Reshaping a minibinder against bacterial phosphoglycolate phosphatase

The surface we are looking at, on a bacterial phosphoglycolate phosphatase, is made of helices and loops, with aromatic rings and prolines set among charged side chains. A helical minibinder of 63 residues covers it. Every structure and outcome here is computed, and none has been confirmed by experiment.

The target sequence: MSKFIAFDVDGTILNSWPVFEQEMVKYSAEQNMPQPCLDSIRHGYAFPHEVDFKWGLELHEQKPHLHNVYRRIDEHVAGVIPPLYDGALEFLQALKKRGYTLGIVTSKPSEPMAAVLKHYDLEPVFCGVRTSCDVRLRKEREKPAPDQLLSLAKELSFTPEQTVMIGDTTMDIHMGLAAGAHTIGVTWGNHCANRLTEAGAHNIASRDYDEVMSYITDLS

The starting binder: MFYTAMLLLDLLENSEDIEEAMEFIADSYSEDDVKSLLYLVDDGSEQERRINEVLERIREREQ

Predicted complex (target, then binder):
């Protein structure tokens, strides 16, 4: 049975978090402040409260630094195309060869998303895209609401039961569950296995895309 | 990243229906997630005021 496989991008197929780490480490050094806890930076990728900054500052003193470093990350990331995770390109090509329909549902804005697709020659691989810009254009709700996933599935002529959502955050899992799709969490991005399990992911891949492929093919 | 946080800030600034955006965020995100947005906005800004209003709605839901 043909299925629709929807992907988040950053932390799922695109290895974006080292850029955030580099900017946070660099900013801390420039301000002559202690280095952040590296293990925590990946988890804070979506929201700053998950990062152990180790700055030793009162909240009001810390606020301007957080504002500054996150602005720098936003500006830097807008001009950078991160690498794909090892095996991601081959995996996406294998899915297409098997006859799966692929799409993207991302909080990334449309312009940087298009730049990534062009850079990696992935435009012909994905049959449809929903970005943060589409939230306003289509009057659809952002993750974890199911709106964008349901809208894209319908556009591509798939039911929720035929849909798989693959992502690295609880927002992706909650969106997929709310849509009635099958959910696969990956642990090499933002959220750890425990958070993805607690969110209700049907499967969790902790090693590589071969694991993800197995989960998809077992859904026959 | 951080794209989720930036999108929420955009919704709180630029939505046609700010009340609807506030309700969506209050229904969908934790108090800690929303509180952390305060680190990304200017003191005294309209975004700060709206974030604090969302926080109040979350706290009311927990009572």
């Amino acid at each position: 049975m043909s299925k629709f496989i929807a992907f988040d991008v950053d932390g799922t197929i695109l290895n974006s978090w080292p850029v955030f780490e580099q900017e946070m480490v660099k900013y801390s050094a420039e301000q002559n402040m202690p280095q952040p806890c590296l293990d925590s930076i990946r988890h804070g990728y979506a929201f700053p409260h998950e990062v152990d900054f180790k700055w030793g500052l009162e909240l009001h003193e810390q606020k301007p630094h957080l504002h500054n470093v996150y602005r720098r990350i936003d500006e830097h990331v807008a001009g950078v195309i991160p690498p794909l995770y090892d095996g991601a390109l081959e995996f996406l090509q294998a899915l297409k060869k098997r006859g799966y329909t692929l799409g993207i549902v991302t909080s990334k804005p449309s312009e940087p998303m298009a730049a990534v697709l062009k850079h990696y020659d992935l435009e012909p691989v994905f049959c449809g895209v929903r970005t943060s810009c589409d939230v306003r254009l289509r009057k659809e709700r952002e993750k974890p609401a199911p709106d964008q996933l349901l809208s894209l599935a319908k556009e591509l002529s798939f039911t929720p039961e035929q849909t798989v959502m693959i992502g690295d955050t609880t927002m992706d899992i909650h969106m997929g569950l709310a849509a009635g799709a099958h959910t696969i969490g990956v642990t090499w991005g933002n959220h750890c296995a425990n958070r993805l399990t607690e969110a209700g992911a049907h499967n969790i891949a902790s090693r590589d895309y071969d694991e993800v492929m197995s989960y998809i093919t077992d859904l026959s | 990243m951080f794209y989720t946080a930036m999108l929420l800030l955009d919704l709180l600034e630029n939505s046609e229906d700010i009340e609807e955006a506030m309700e969506f965020i209050a229904d969908s995100y934790s108090e800690d997630d929303v509180k952390s947005l305060l680190y990304l906005v200017d003191d005294g800004s309209e975004q700060e005021r709206r974030i604090n209003e969302v926080l109040e709605r979350i706290r009311e839901r927990e009572q």

At the start, the binder's first helix lies against target Phe47 and Tyr70, its second meets the target loop around Glu142, and its third runs past target Pro48 and Lys63. Each design makes several replacements in the running best binder, so its outcome belongs to the whole group.

We begin with aspartate in place of Ser36, methionine in place of Leu38 and arginine in place of Glu48. Predicted affinity falls sharply. Binder Ser36 normally rests against target Pro48 and His49, while binder Glu48, in the fourth helix, forms a salt bridge with target Lys63. Reversing that charge could turn attraction into repulsion, but no reliable complex emerges to show it.

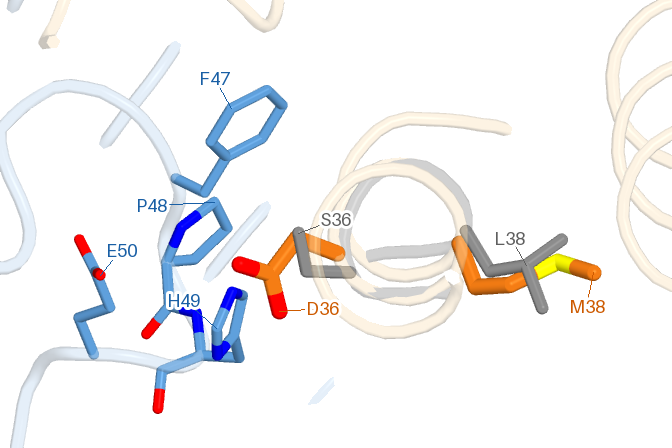
Aspartate in place of Ser36 and methionine in place of Leu38, overlaid on the earlier pose near target Pro48 and His49, with old side chains gray, new ones orange and target residues blue. Dashes in these pictures mark polar contacts in a single prediction; the text follows the consensus of the predictions, so the two can differ.

Again from the start, take lysine in place of Tyr3, aspartate in place of Glu16, phenylalanine in place of Leu38 and isoleucine in place of Glu48. Predicted affinity falls steeply, and the binder's placement is uncertain. Likely costs include the ring that lay against target Ser107, Lys108 and Pro109, and the acid that paired with target Lys63.

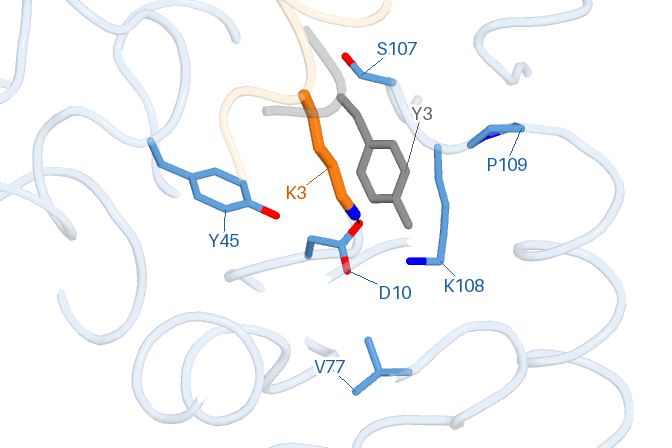
Lysine in place of Tyr3, near target Ser107, Lys108 and Pro109.

Next come tyrosine in place of Phe2, arginine in place of Met6, isoleucine in place of Leu7 and histidine in place of Tyr39. Predicted affinity rises, making this the running best. In the first helix, Arg6 forms a salt bridge with target Asp74, where methionine had no steady partner. Binder Tyr2 leaves that aspartate and adds packing against target Tyr45, Phe47 and Pro48, while binder Ile7 adds target Ser107. Binder His39 trades a backbone hydrogen bond with target His67 for a hydrogen bond to target Gln62. The new charge pair and broader packing may both help.

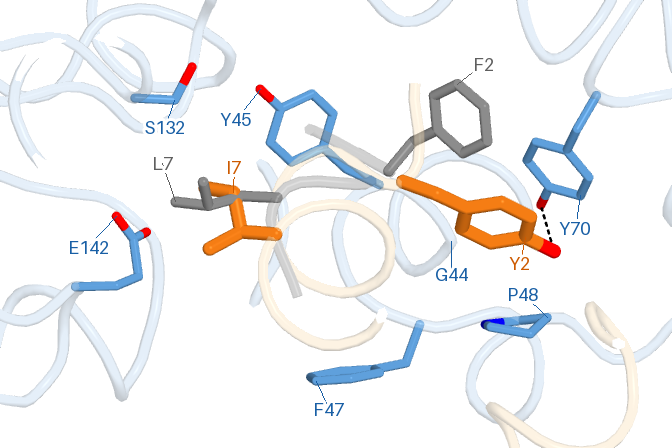
Tyrosine in place of Phe2 and isoleucine in place of Leu7, with target Tyr45, Phe47, Tyr70 and Ser132.

On that background, with methionine in place of Tyr2, alanine in place of Tyr3 and methionine in place of Ser28, predicted affinity falls a long way. There is no dependable pose to inspect. The first helix has lost the rings that covered target Phe47, Tyr70 and Pro109, and a flexible chain and a methyl group are probably poor substitutes.

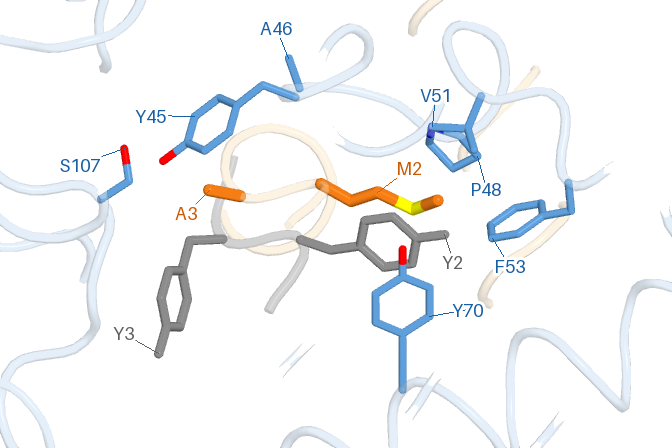
Methionine in place of Tyr2 and alanine in place of Tyr3, near target Tyr45, Tyr70 and Ser107.

Now consider phenylalanine in place of Tyr2, isoleucine in place of Leu9 and tyrosine in place of His39. Predicted affinity rises strongly, and all three carry forward. Binder Phe2 reaches target Phe53 and Leu66 and gains a backbone hydrogen bond with target Gly44. Such nonpolar neighbours may suit a ring without a hydroxyl. Binder Tyr39 gives up the bond to target Gln62 but adds packing against target Pro48. Binder Ile9 has no lasting target contact, so the contacts do not explain any part it plays.

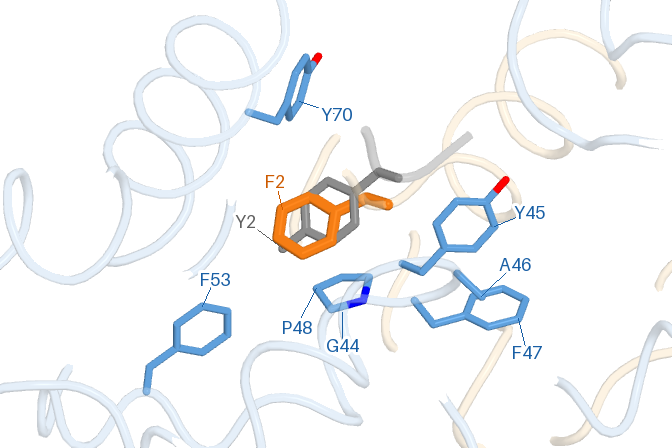
Phenylalanine in place of Tyr2, among target Phe47, Pro48, Phe53 and Tyr70.

Another design has glutamate in place of Phe2, leucine in place of Phe24, isoleucine in place of Tyr29 and methionine in place of Leu38. The fall in predicted affinity is large, and the pose is unresolved. Burying an acid in the nonpolar site of binder Phe2 would probably be costly. The rings that met target Arg141 and Pro144 are also gone.

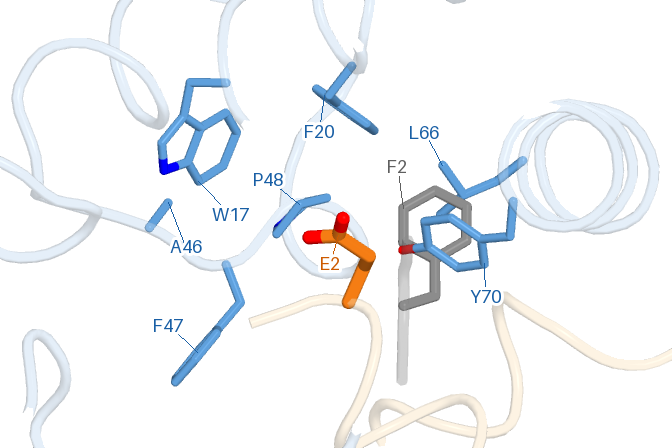
Glutamate in place of Phe2, near target Phe20, Phe47, Leu66 and Tyr70.

With methionine in place of Arg6, arginine in place of Ser28, glutamate in place of Asp32 and isoleucine in place of Asp33, predicted affinity rises. This becomes the running best, and the binder shifts on the target. Where Ser28 in the second helix touched target Pro144, the long arginine lies along target Val135, Lys139 and Arg141 and makes a backbone hydrogen bond with target Glu142. Binder Glu32 and Ile33 both meet target Met171. Removing binder Asp33 costs a hydrogen bond to target His49 but may relieve repulsion from target Glu50. Binder Met6 gives up the salt bridge and nestles against target Tyr70, Arg71 and Asp74.

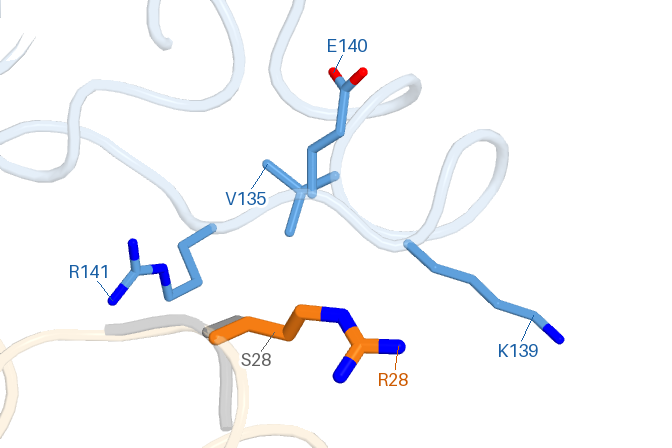
Arginine in place of Ser28, with the old binder overlaid on the new pose beside target Val135, Lys139 and Arg141.

From here we take glutamine in place of Phe24, valine in place of Ser30 and lysine in place of Ser36. Predicted affinity falls heavily. The phenylalanine leaned on target Val135 and Arg136, whereas the polar glutamine finds no stable partner. Binder Val30 still meets target Pro144, and binder Lys36 exchanges target Pro48 and His49 for Phe47. Lost packing may be responsible, along with a lost backbone bond between binder Phe2 and target Ala46.

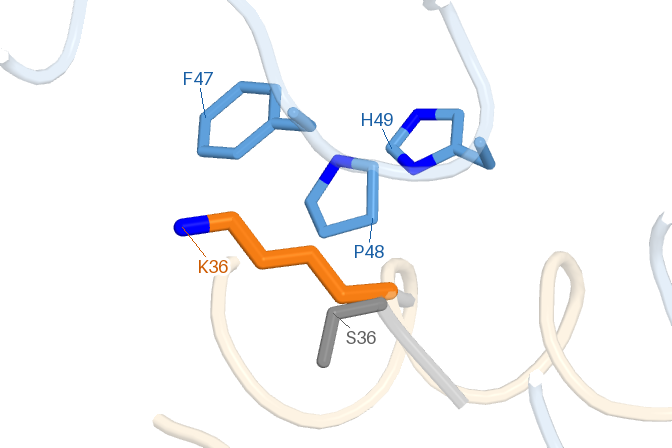
Lysine in place of Ser36, beside target Phe47, Pro48 and His49.

What about serine in place of Phe2, phenylalanine in place of Arg28, lysine in place of Glu32 and arginine in place of Asp42? Predicted affinity falls far below the running best, with no trustworthy pose. Serine is probably too small and polar to fill the ring's space among target Phe20, Tyr70 and Ile73. A rigid ring may also struggle to follow the arginine's path along target Lys139 and Arg141.

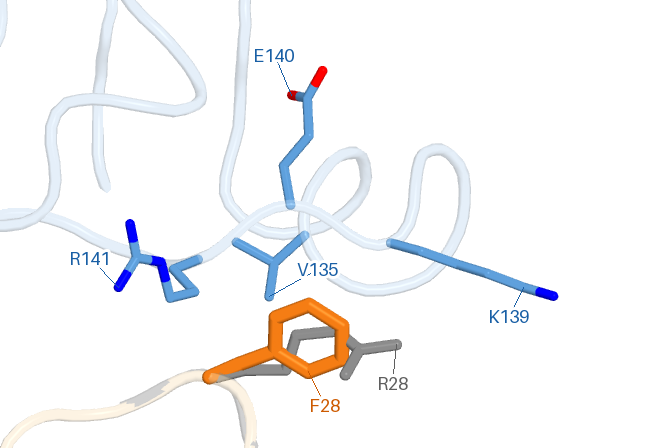
Phenylalanine in place of Arg28, overlaid on the earlier pose near target Val135, Lys139 and Arg141.

Glutamate in place of Tyr3, methionine in place of Arg28 and tryptophan in place of Ser30 bring a steep fall in predicted affinity. The new contacts are uncertain. Binder Tyr3 lay against target Val77 and Pro109 and hydrogen bonded to target Lys108. An acid might pair with that lysine, but it cannot supply the ring's broad face.

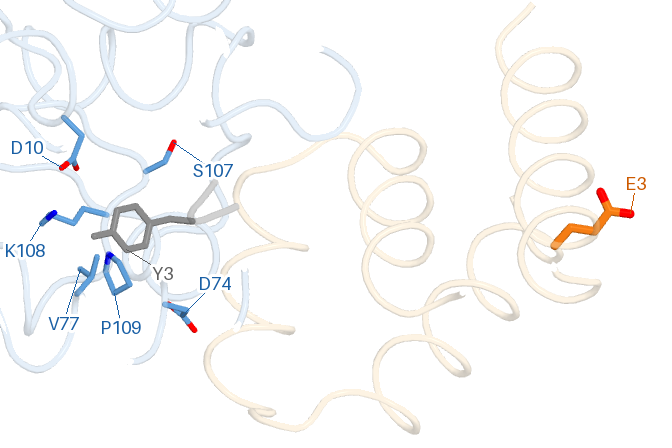
Glutamate in place of Tyr3, overlaid on the earlier pose near target Val77, Lys108 and Pro109.

The next design carries arginine in place of Glu13, leucine in place of Phe24 and isoleucine in place of Arg28. Its predicted affinity falls sharply. Arg13, on the binder's first helix, brings positive charge close to target Arg71, and binder Leu24 keeps target Arg136 but loses Val135. Binder Ile28 preserves the backbone bond to target Glu142, while binder Phe2 loses its bond to target Ala46. Repulsion and a disturbed fit could both contribute.

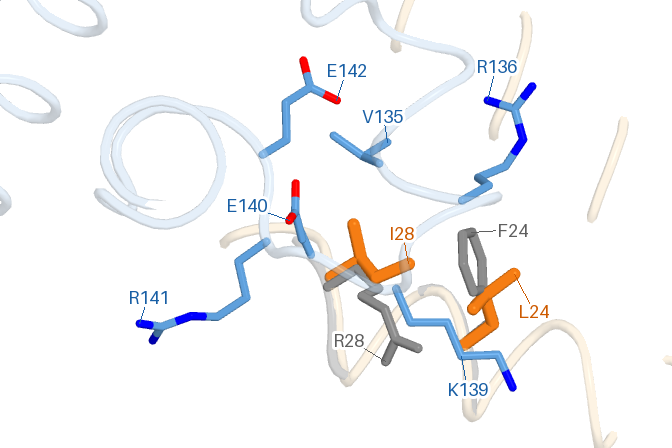
Isoleucine in place of Arg28 and leucine in place of Phe24, with target Val135, Arg136 and Glu142.

Put lysine in place of Met1, valine in place of Tyr3, phenylalanine in place of Tyr29 and tyrosine in place of Ser36, and predicted affinity falls greatly. The binder cannot be placed reliably. Its Met1 was tucked among target Phe47, Pro48, His49 and Met171, where a charged side chain may be unwelcome, and valine offers much less surface than its Tyr3 did.

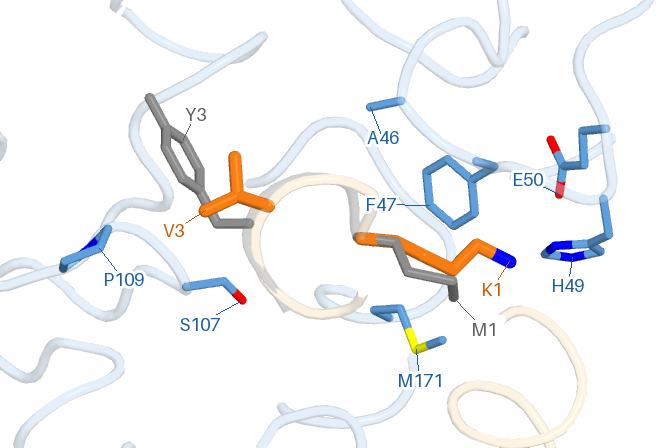
Lysine in place of Met1 and valine in place of Tyr3, overlaid on the earlier pose near target Phe47, Pro109 and Met171.

We turn to asparagine in place of Ile9, valine in place of Asp10 and glutamine in place of Arg28. Predicted affinity falls by a wide margin, leaving the pose in doubt. Binder Ile9 only grazed the target, but binder Asp10 formed a salt bridge with target Arg71, which valine cannot make. Glutamine may also cover less of the target than arginine did.

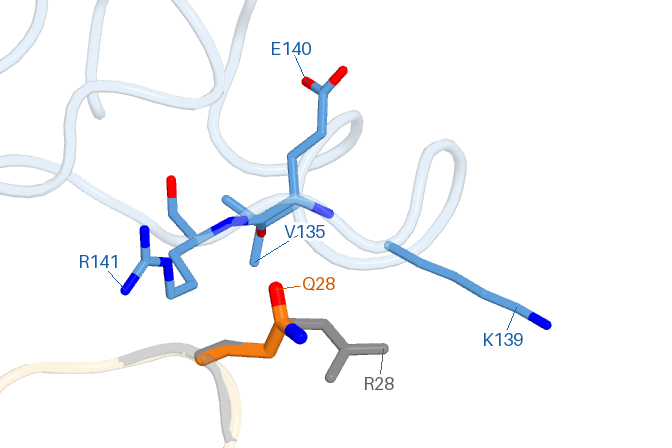
Glutamine in place of Arg28, overlaid on the earlier pose near target Val135, Glu140 and Arg141.

With glutamine in place of Met1, lysine in place of Ile7, lysine in place of Ser30 and serine in place of Asp43, predicted affinity falls steeply. No clear arrangement emerges. The binder loses the loop acid that paired with target Lys63 and adds lysines against an already lysine- and arginine-rich surface, either of which could hurt.

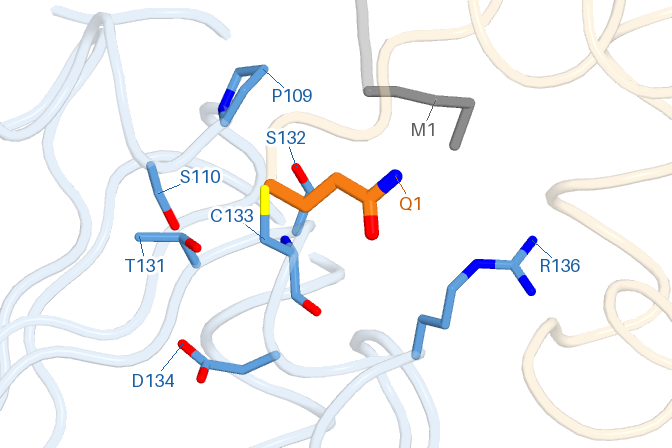
Glutamine in place of Met1, with target Pro109, Ser132 and Arg136.

Now take glutamine in place of Asp10, aspartate in place of Arg28, methionine in place of Ser30 and leucine in place of Tyr39. There is a large fall in predicted affinity. Lacking a credible pose, we can only suspect the missing charge pair with target Arg71 and the missing ring against target Pro48, His49 and Leu59.

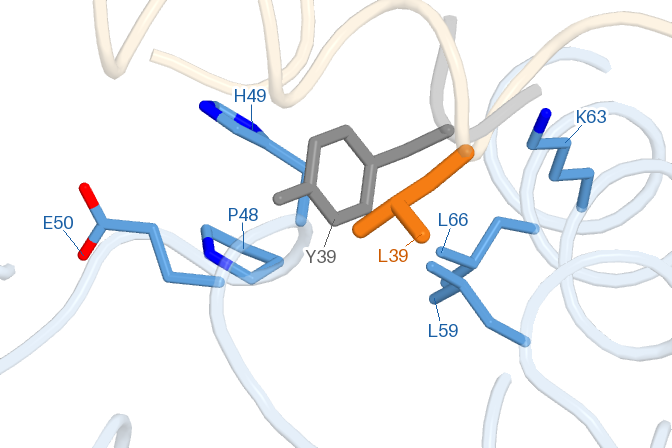
Leucine in place of Tyr39, near target Pro48, His49 and Leu59.

Another design combines serine in place of Asp10, glutamine in place of Arg28, lysine in place of Tyr29 and leucine in place of Ser36. Predicted affinity falls heavily, and the binder moves. Its Ser10 loses hold of target Arg71, and its Lys29 merely brushes target Arg141, where tyrosine lay against target Val135 and Glu142. Binder Gln28 hydrogen bonds to the target backbone at Glu140 and Glu142, and binder Leu36 keeps the serine's partners, but apparently this does not compensate.

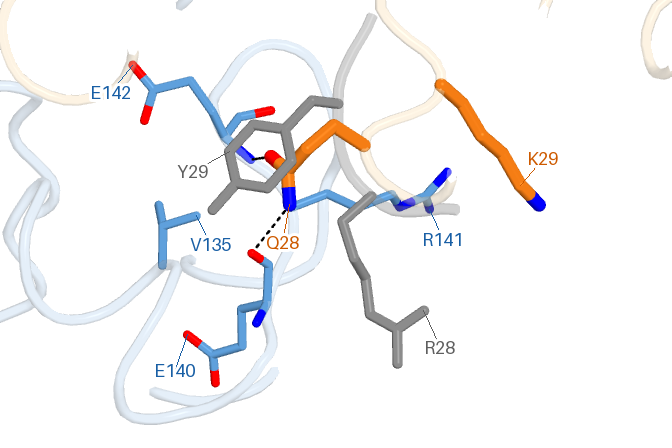
Glutamine in place of Arg28 and lysine in place of Tyr29, with the old binder overlaid on the new pose near target Glu140, Arg141 and Glu142.

In the third helix, we try threonine in place of Ile33, glutamate in place of Tyr39 and tyrosine in place of Leu40. Predicted affinity falls a long way, with no settled pose. The first two replacements make the partners of target Met171 and Leu59 more polar. Tyrosine may also be too bulky for the leucine's space among target Pro48, Leu66 and Tyr70.

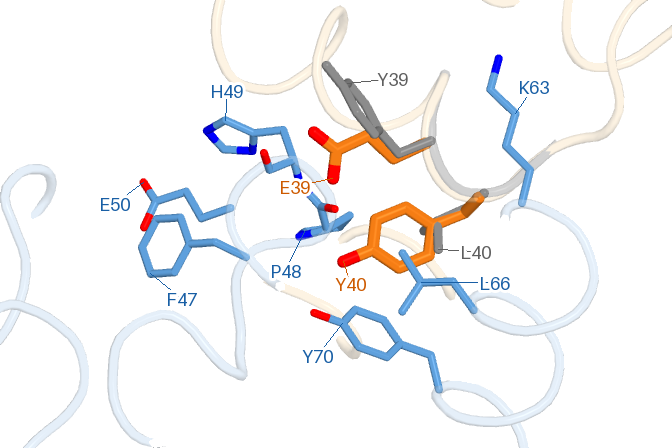
Tyrosine in place of Leu40 and glutamate in place of Tyr39, overlaid on the earlier pose near target Pro48, Leu66 and Tyr70.

Consider phenylalanine in place of Tyr3, histidine in place of Asp10, histidine in place of Tyr39 and tyrosine in place of Asp42. Predicted affinity falls sharply, and the complex is too uncertain to read. Phenylalanine keeps the ring but lacks a hydroxyl to bond with target Lys108, and the acid facing target Arg71 disappears. Those losses could matter, as could the smaller ring beside target Leu59.

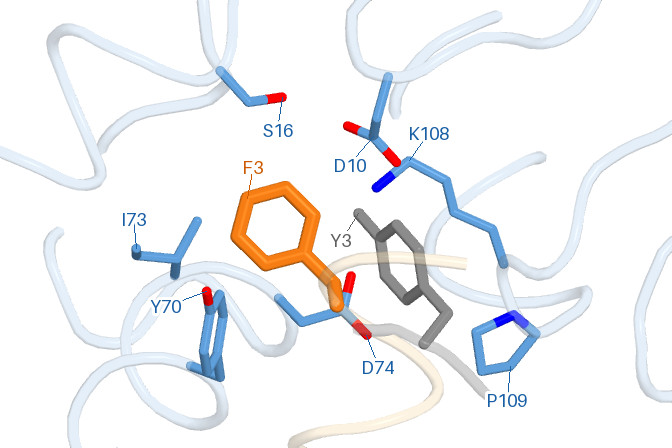
Phenylalanine in place of Tyr3, with target Asp74, Lys108 and Pro109.

The best design overall is the one that introduces binder Arg28, and its predicted affinity is far above that of the start. It retains isoleucine in place of each of Leu7, Leu9 and Asp33, arginine in place of Ser28 and glutamate in place of Asp32. Its interface is modelled with confidence.

Its sequence: MFYTAMILIDLLENSEDIEEAMEFIADRYSEEIVKSLLYLVDDGSEQERRINEVLERIREREQ

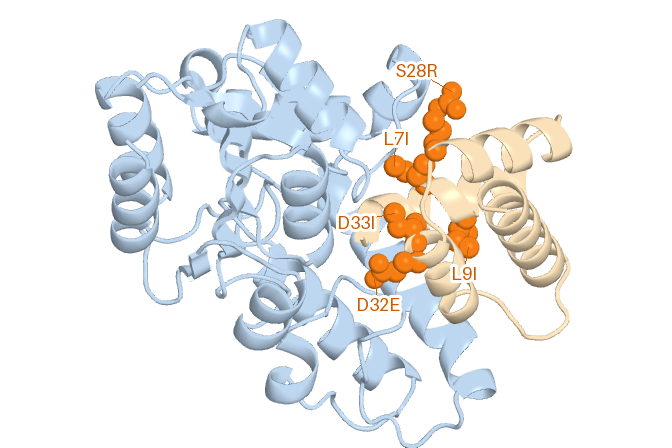
The whole final complex, with the target pale blue, the binder pale orange and side chains that differ from the start as orange spheres.

So what does this target want? At the binder's amino terminus, the predictions favor nonpolar and aromatic side chains: Met1 by target Phe47, Phe2 among target Phe20, Tyr70 and Ile73, and Tyr3 offering a ring and a hydrogen bond to target Lys108. Around target Val135 and Glu142, they favor the binder's Phe24 and Tyr29 rings with the long Arg28. In the third helix, they favor nonpolar Ile33 against target Met171, with small Ser36, aromatic Tyr39 and aliphatic Leu40 around target Pro48. Acids at binder positions 10 and 43 complement target Arg71 and Lys63.

The predictions disfavor designs that strip away those rings, put charges into nonpolar sites, or face the target's basic residues with more positive charge. Since no replacement is tested alone, each of these preferences remains an inference from combinations.